Nanobody design against the halobacterial chromosomal protein MC1

Target, MC1 from Halobacteria: MVREDGKRNFVMLEDGEKTKQFTGEMPRQAALKAARRLDGYESYDSESDAEADPTEIRLLERGTDRVHIYHAWAWEDTAPNTKPGWMKENNVSSVMRGNVSKQRIEHTDT

Starting nanobody, numbered sequentially along the chain: QVQLVESGGGSVQPGGSLRLSCVVSGYIDNIDAFGWFRQVPGKGLEWVSGIEYESDDLYYADSVKGRFTISQDNAKNTVYLQMNSLKPEDTAMYYCAAERSYGSSGDYETYWGKGTQVTVSS

Modelled complex:
Amino acid sequence: MVREDGKRNFVMLEDGEKTKQFTGEMPRQAALKAARRLDGYESYDSESDAEADPTEIRLLERGTDRVHIYHAWAWEDTAPNTKPGWMKENNVSSVMRGNVSKQRIEHTDT
Amino acid sequence: QVQLVESGGGSVQPGGSLRLSCVVSGYIDNIDAFGWFRQVPGKGLEWVSGIEYESDDLYYADSVKGRFTISQDNAKNTVYLQMNSLKPEDTAMYYCAAERSYGSSGDYETYWGKGTQVTVSS
């Protein structure tokens, strides 16, 4: 179902159950948001190390039977110099990054 | 004017979970970031987590990494904090903040909520 702002809604499926929701104009935008928020992942210091241990994410597009399948990985990177003012004041030095690789689309029976 | 309203606080046993919400009401343009802060009575304000509005870059204090997850719904100007594996040390008043830039000088304006209490005890 498309929102009034033209973005689409996606629900992450974990063991077949709906969990976190994400929005995006395209499925990949929602997948990137999910990648940065994976539970239980171990912290990696580089993308190449994280990419070697990807997690599958499954995003049901609300209002459709389409489940978008991505491989996802996340790592800690050096925070950008142009971070928000309160982050500078609190000496925040790292940021959580994520990336994804599109695998396929599956269709639900429901 | 601009108000930030937190909700979702409460009491929970150690190991439990809570999900905080913060809704920005009123007109605000050019939000740069949302953040969560907490305060234990008699202590200073402690930064917990932050999220950049446009990039969705996520930031966590070391004490909450792996347990807390920040997210946002920009169409609703709402930010969330999912708190898992809660410890007694997480007991505090939690405040959300919204930061916007203004002018050409890189100045910032921060809006604060009134807070929501989180209590973790057996």

All structures and binding effects here are computed rather than measured, and they may be mistaken.

Step 1. The swap L58E puts an acid in place of a leucine in the binder's CDR2. The starting design has no reliable placement on the target, so L58 has no known partners. The variant comes out behind in the prediction. It cannot be placed reliably either, so contacts offer no explanation, and the starting design remains the running best.

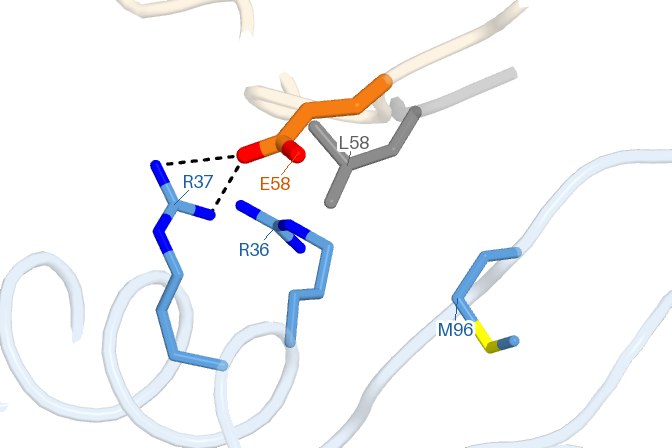
L58E beside target R36, R37 and M96, with the old side chain in gray, the new one in orange and target residues in blue. Dashes in these pictures mark polar contacts in a single prediction; the discussion ignores those that don't recur across predictions.

Step 2. L58M replaces the same leucine with an unbranched, more flexible hydrophobic side chain. This design is predicted to bind more weakly than the running best, and its position on the target is still uncertain. Since neither a charged nor a hydrophobic replacement matches leucine, its branched shape may matter as well as its hydrophobicity. L58 stays.

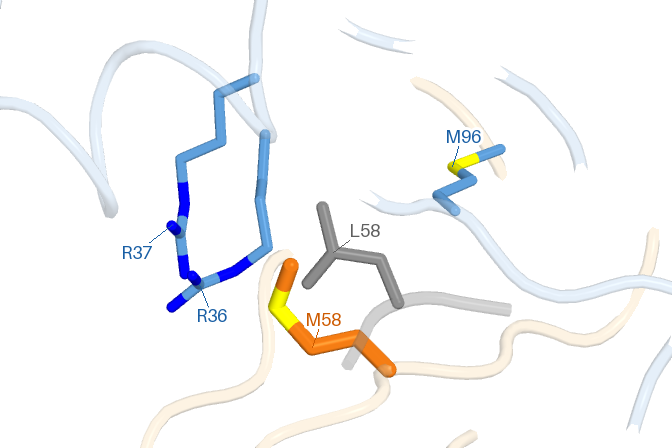
L58M with target R36, R37 and M96.

Step 3. G106S adds a small polar side chain to CDR3, at a glycine with no established contacts. The prediction is essentially unchanged. The complex remains poorly defined, and the swap is not carried forward.

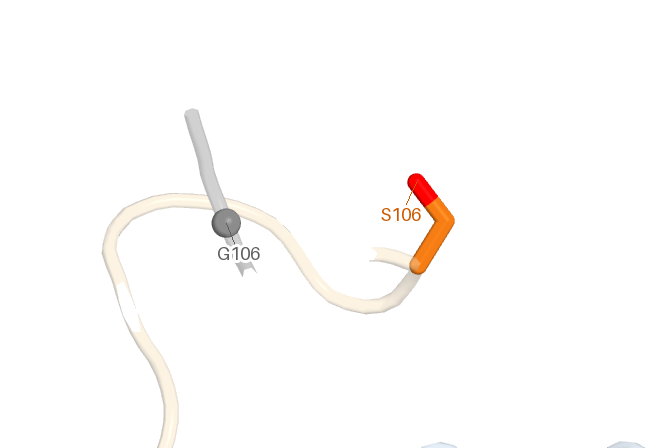
G106S, with the old binder laid onto the new pose and no target residue near enough to draw.

Step 4. T110R puts a long, positively charged side chain in CDR3, where the threonine has no dependable partner. The swap is expected to enhance affinity. The binder now takes up a defined position, with R110 forming a salt bridge to E89 on a target helix. Arginine has the reach and charge that threonine lacks, and the pairing probably helps anchor the loop. This design becomes the running best.

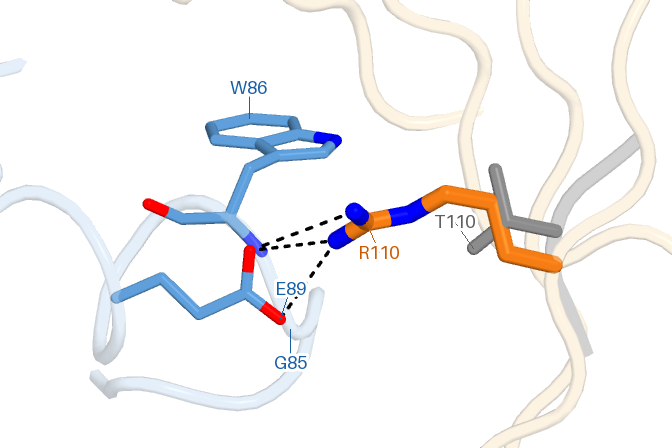
T110R with target G85, W86 and E89.

Step 5. Y108L changes a CDR3 tyrosine that rests against target G85 and hydrogen-bonds to target E89. By the score, the variant is inferior to the running best. The model no longer settles on how it docks. Leucine has neither a flat ring to lay over the glycine nor a hydroxyl to offer the glutamate, and either loss could be responsible. Y108 is retained.

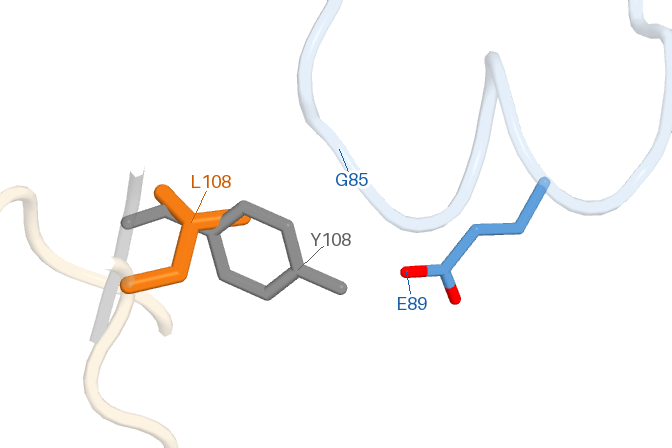
Y108L with target G85 and E89.

Step 6. Y102F removes the hydroxyl from another CDR3 tyrosine, one that makes no consistent contact with the target. Predicted binding stays about level. F102 also finds no lasting partner, which suggests that the hydroxyl contributes little. Binder R110 picks up a contact with target W86 to no evident benefit, and the running best is unchanged.

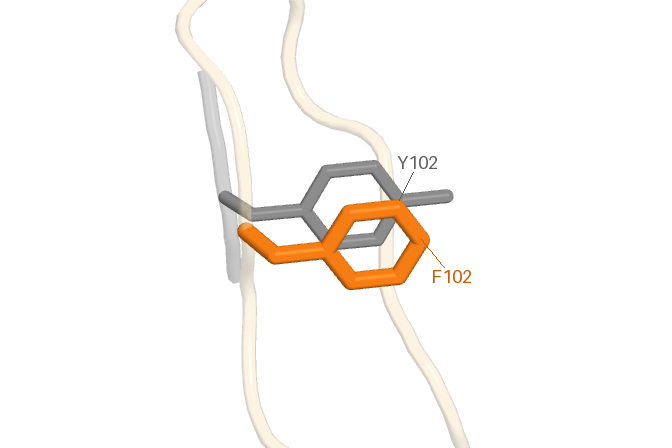
Y102F, with no target residue close enough to be shown.

Step 7. D56T replaces a CDR2 aspartate that forms salt bridges with R36 and R37 on a target helix. The aspartate also lies against R36 and shares a backbone hydrogen bond with it. The variant is predicted to bind far worse, and it loses its defined placement. Threonine can hydrogen-bond but has no charge to balance two neighbouring arginines, so the acid appears to be a main anchor. D56 stays.

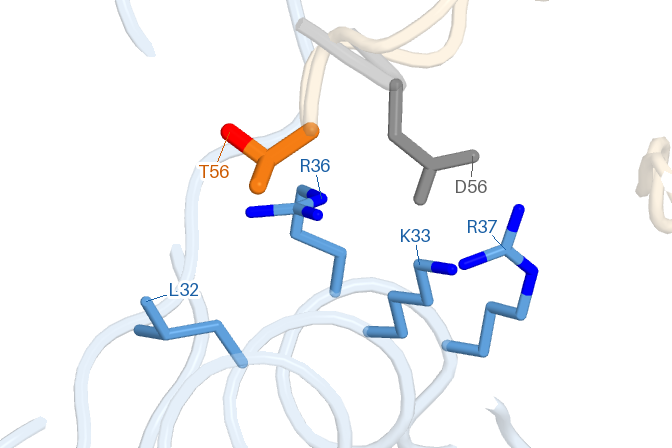
D56T laid onto the earlier design's pose, near target K33, R36 and R37.

Step 8. Y59V shrinks a CDR2 tyrosine that sits against the hydrophobic side chains of target M87, V92 and V95. This swap is expected to reduce affinity sharply. No dependable arrangement of the complex emerges. Valine is hydrophobic but probably too short to cover a patch that the ring spans, and the swap is dropped.

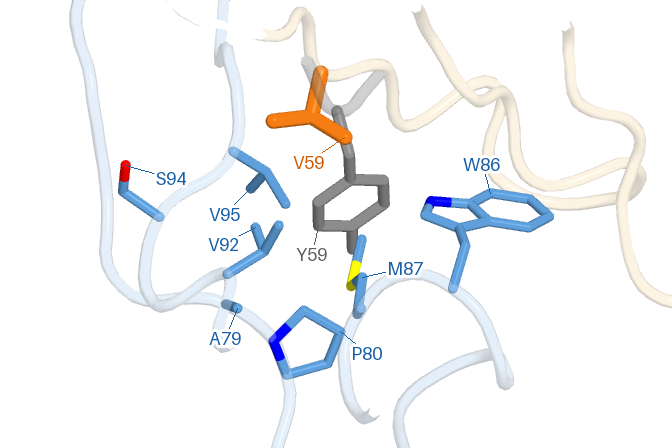
Y59V among target W86, M87, V92 and V95.

Step 9. Three swaps come together: I28T in CDR1, D57S in CDR2 and S101I in CDR3. Neither I28 nor S101 has a regular partner, while D57 touches target V95 and forms a salt bridge with target R97. The combination comes out ahead in the prediction. T28 still makes no lasting contact, and S57 only grazes V95 and R97. I101 settles against K83 and P84 in a target loop, and binder F34 gains a backbone hydrogen bond to target W86. The new hydrophobic contact is a plausible source of the gain, but no swap can be credited alone. The R97 salt bridge seems dispensable in this combination. All three swaps enter the running best.

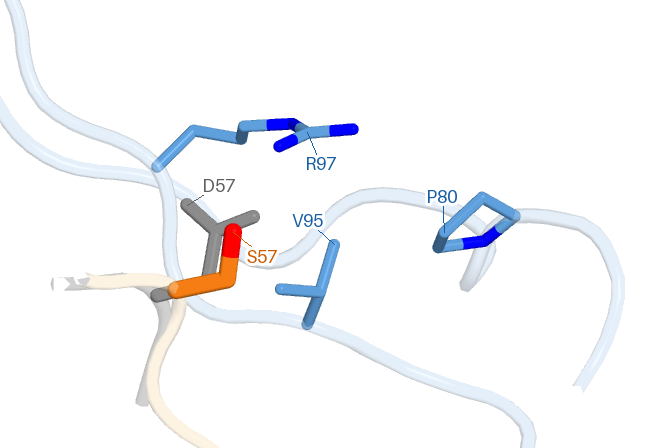
D57S with target P80, V95 and R97.

Step 10. G50N adds an amide side chain at a CDR2 glycine that only brushes target W86. The design is predicted to bind much more weakly. N50 touches W86 and hydrogen-bonds to it, and binder R110 reaches it too. However, binder A33 and E52 lose their contacts with target P84, and binder F34 loses its backbone hydrogen bond to W86. The added bulk probably crowds the tryptophan and disturbs the surrounding fit, costing more than the new hydrogen bond returns. G50 stays.

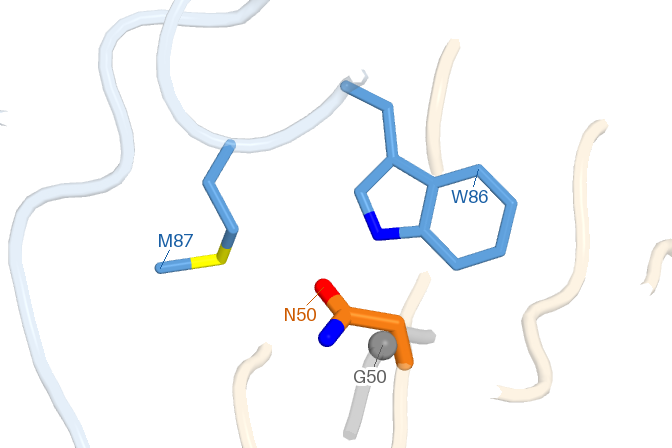
G50N with target W86 and M87.

Step 11. I101K puts a positive charge in place of the CDR3 isoleucine that leans on target K83 and P84. The result is inferior by the score. K101 keeps no stable contact, perhaps because target K83 repels it and it makes a poorer partner for proline. The neighbourhood shifts too: binder F34, W47 and Y59 lose contacts with target W86, binder A97 gains one, and Y59 now meets K83 and P84. The running best keeps I101.

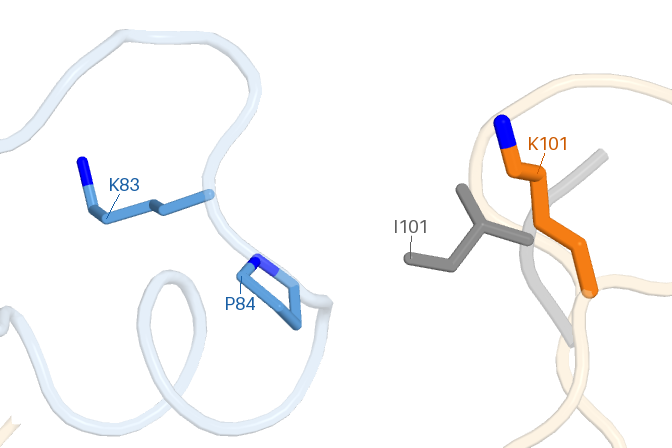
I101K with target K83 and P84.

Step 12. E99D shortens a CDR3 acid by one carbon. The glutamate lies against target W86 and hydrogen-bonds to the backbone of both G85 and W86. The shorter version comes out behind in the prediction. D99 keeps only the bond to G85 and loses both interactions with W86. The charge is the same, so reach is the likely difference, and E99 is kept.

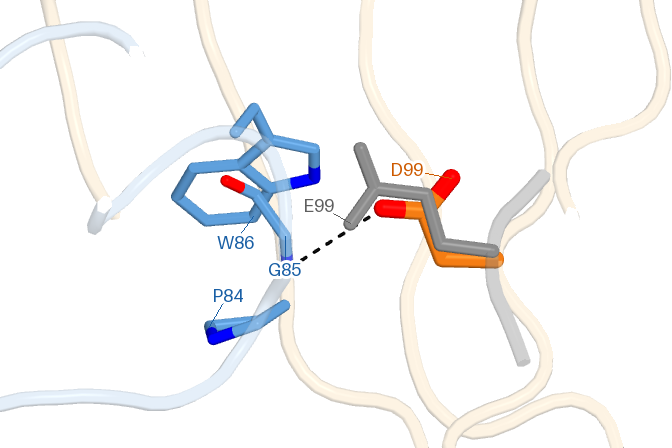
E99D with target P84, G85 and W86.

Step 13. I101Y brings an aromatic ring to the position where isoleucine contacts target K83 and P84. The variant is predicted to bind more tightly. Y101 touches the same two residues, and binder E52 now meets K83 and forms a salt bridge with it. Binder A33 and E52 give up contact with P84, while binder E99 trades its hydrogen bond to target G85 for close contact with that residue. A broad ring suits both a proline and the hydrocarbon stem of a lysine, and the new salt bridge may add to the gain. Y101 joins the running best.

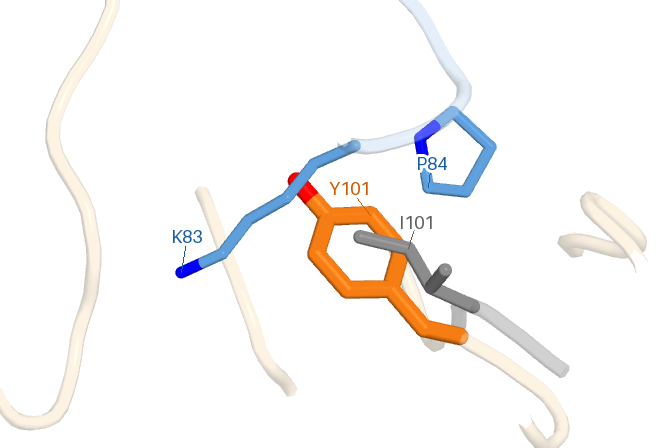
I101Y with target K83 and P84.

Step 14. A33N in CDR1 is combined with E99W and Y108I in CDR3. A33 touches target W86, and E99 contacts G85 and W86 and hydrogen-bonds to the W86 backbone. Y108 covers target P84 and G85 and hydrogen-bonds to E89. The triple variant falls far behind in the prediction, and its placement on the target becomes uncertain. The swaps add bulk beside W86 and remove two hydrogen-bonding groups, any of which could hurt. Their effects cannot be separated, and none is kept.

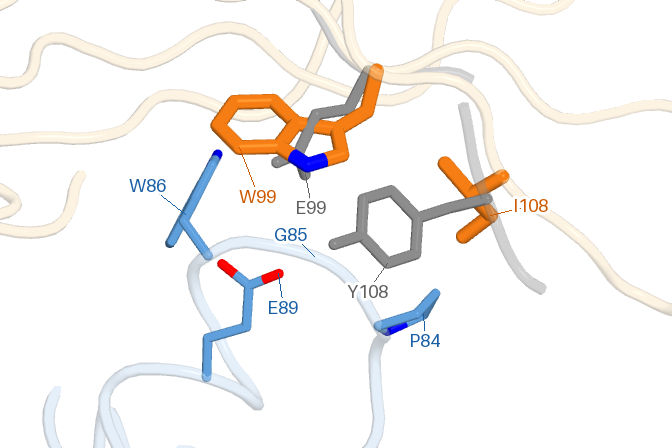
E99W and Y108I laid onto the earlier design's pose, with target P84, G85, W86 and E89.

Step 15. Y53R exchanges a CDR2 tyrosine that has no persistent target contact for an arginine. The new design is superior by the score. R53 has no persistent contact either, so the contacts do not explain the gain. It becomes the running best.

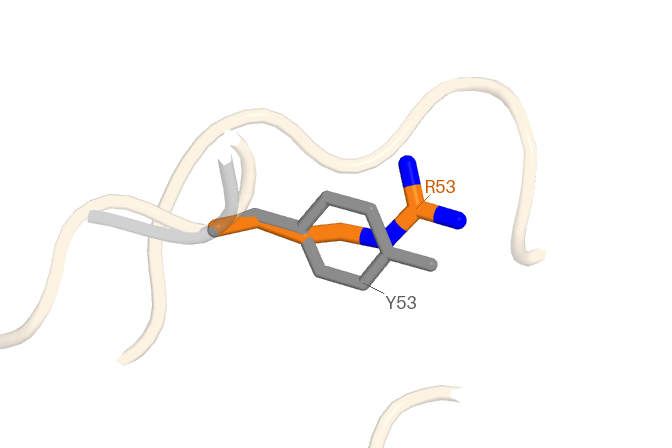
Y53R, with no target residue within drawing range.

Step 16. I51D places an acid at a CDR2 isoleucine that lies just within reach of target R37 and W86. A large drop in affinity is predicted. D51 is just as marginal a contact and forms no salt bridge with R37. Elsewhere, binder L58 loses target M96, and binder D73 loses its salt bridge to target R3. This position usually points into a nanobody's core, so a charge here may distort the support for CDR2. I51 stays.

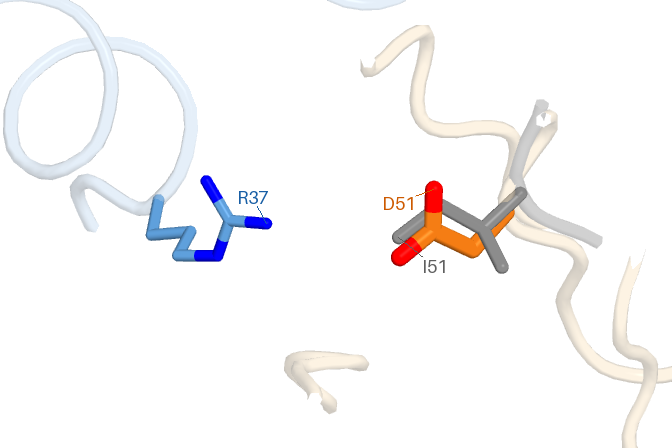
I51D with target R37.

Step 17. I51L in CDR2 is combined with E99D and Y101L in CDR3. I51 lightly touches target R37 and W86, E99 contacts G85 and W86 and bonds to the W86 backbone, and Y101 lies along K83 and P84. Together the swaps are predicted to bind much worse. L51 makes the same slight contacts, D99 only skims W86, and L101 reaches P84 alone. Binder E52 loses its salt bridge to K83, F34 its bond to W86 and Y108 its contact with P84. New contacts from binder E52 to P84 and from binder S71 to R37 apparently do not compensate. E99D is unfavourable alone in step 12 and probably contributes, but the shares are unknown. All three are dropped.

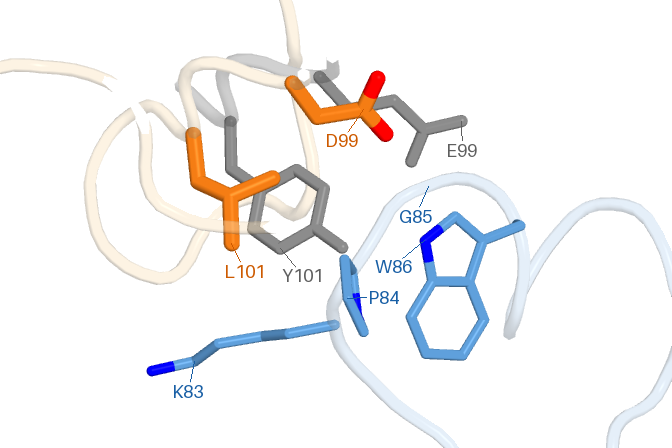
E99D and Y101L with target K83, P84, G85 and W86.

Step 18. D56R reverses the charge of the CDR2 aspartate that pairs with target R36 and R37. The swap is expected to reduce affinity greatly. The model cannot place this binder reliably. As with threonine, the acid needed for both salt bridges is gone, and arginine probably adds repulsion. D56 stays.

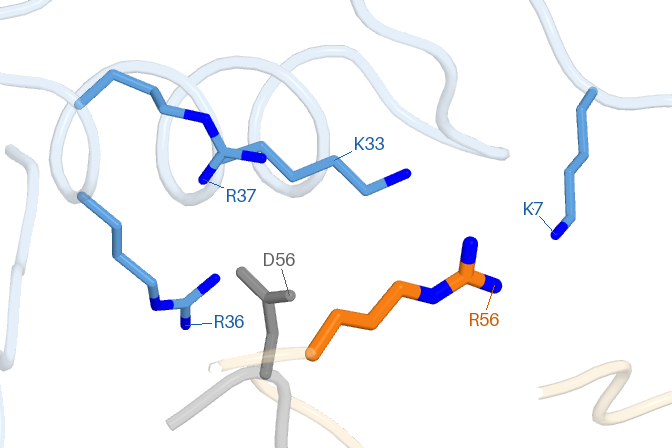
D56R laid onto the complex near target K7, K33, R36 and R37.

The best design overall comes from step 15 and carries I28T, Y53R, D57S, S101Y and T110R. It is predicted to bind far better than the starting nanobody, with a confidently modelled interface.

Final sequence: QVQLVESGGGSVQPGGSLRLSCVVSGYTDNIDAFGWFRQVPGKGLEWVSGIERESDSLYYADSVKGRFTISQDNAKNTVYLQMNSLKPEDTAMYYCAAERYYGSSGDYERYWGKGTQVTVSS

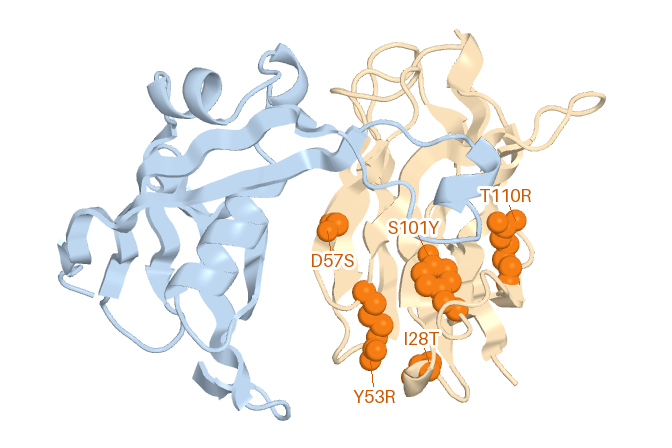
The final complex, with the target in pale blue, the binder in pale orange and the side chains that differ from the start as orange spheres.

The predictions favor a binder that fits closely around the target stretch from K83 to E89. Target W86 is central, meeting binder A33, F34, W47, Y59 and E99. Position 50 does better as glycine than as asparagine, and position 99 as glutamate than as the shorter aspartate. Tyrosines are favored at 101 against target K83 and P84, at 108 over P84 and G85, and at 59 across M87, V92 and V95.

The predictions also favor matched charges, above all binder D56 facing target R36 and R37, along with binder R110 facing E89. Leucine is preferred at 58, where the final model has it touching target R36, R37 and M96 and pairing backbones with M96. Salt bridges from binder E52, K65 and D73 to target K83, E76 and R3, respectively, are modelled but not tested directly. R53 is favored for reasons the contacts do not reveal. The changes to avoid, by these predictions, are removing the acid at 56, shrinking the tyrosines at 59 or 108, crowding target W86, and putting an acid at 51 or a lysine at 101.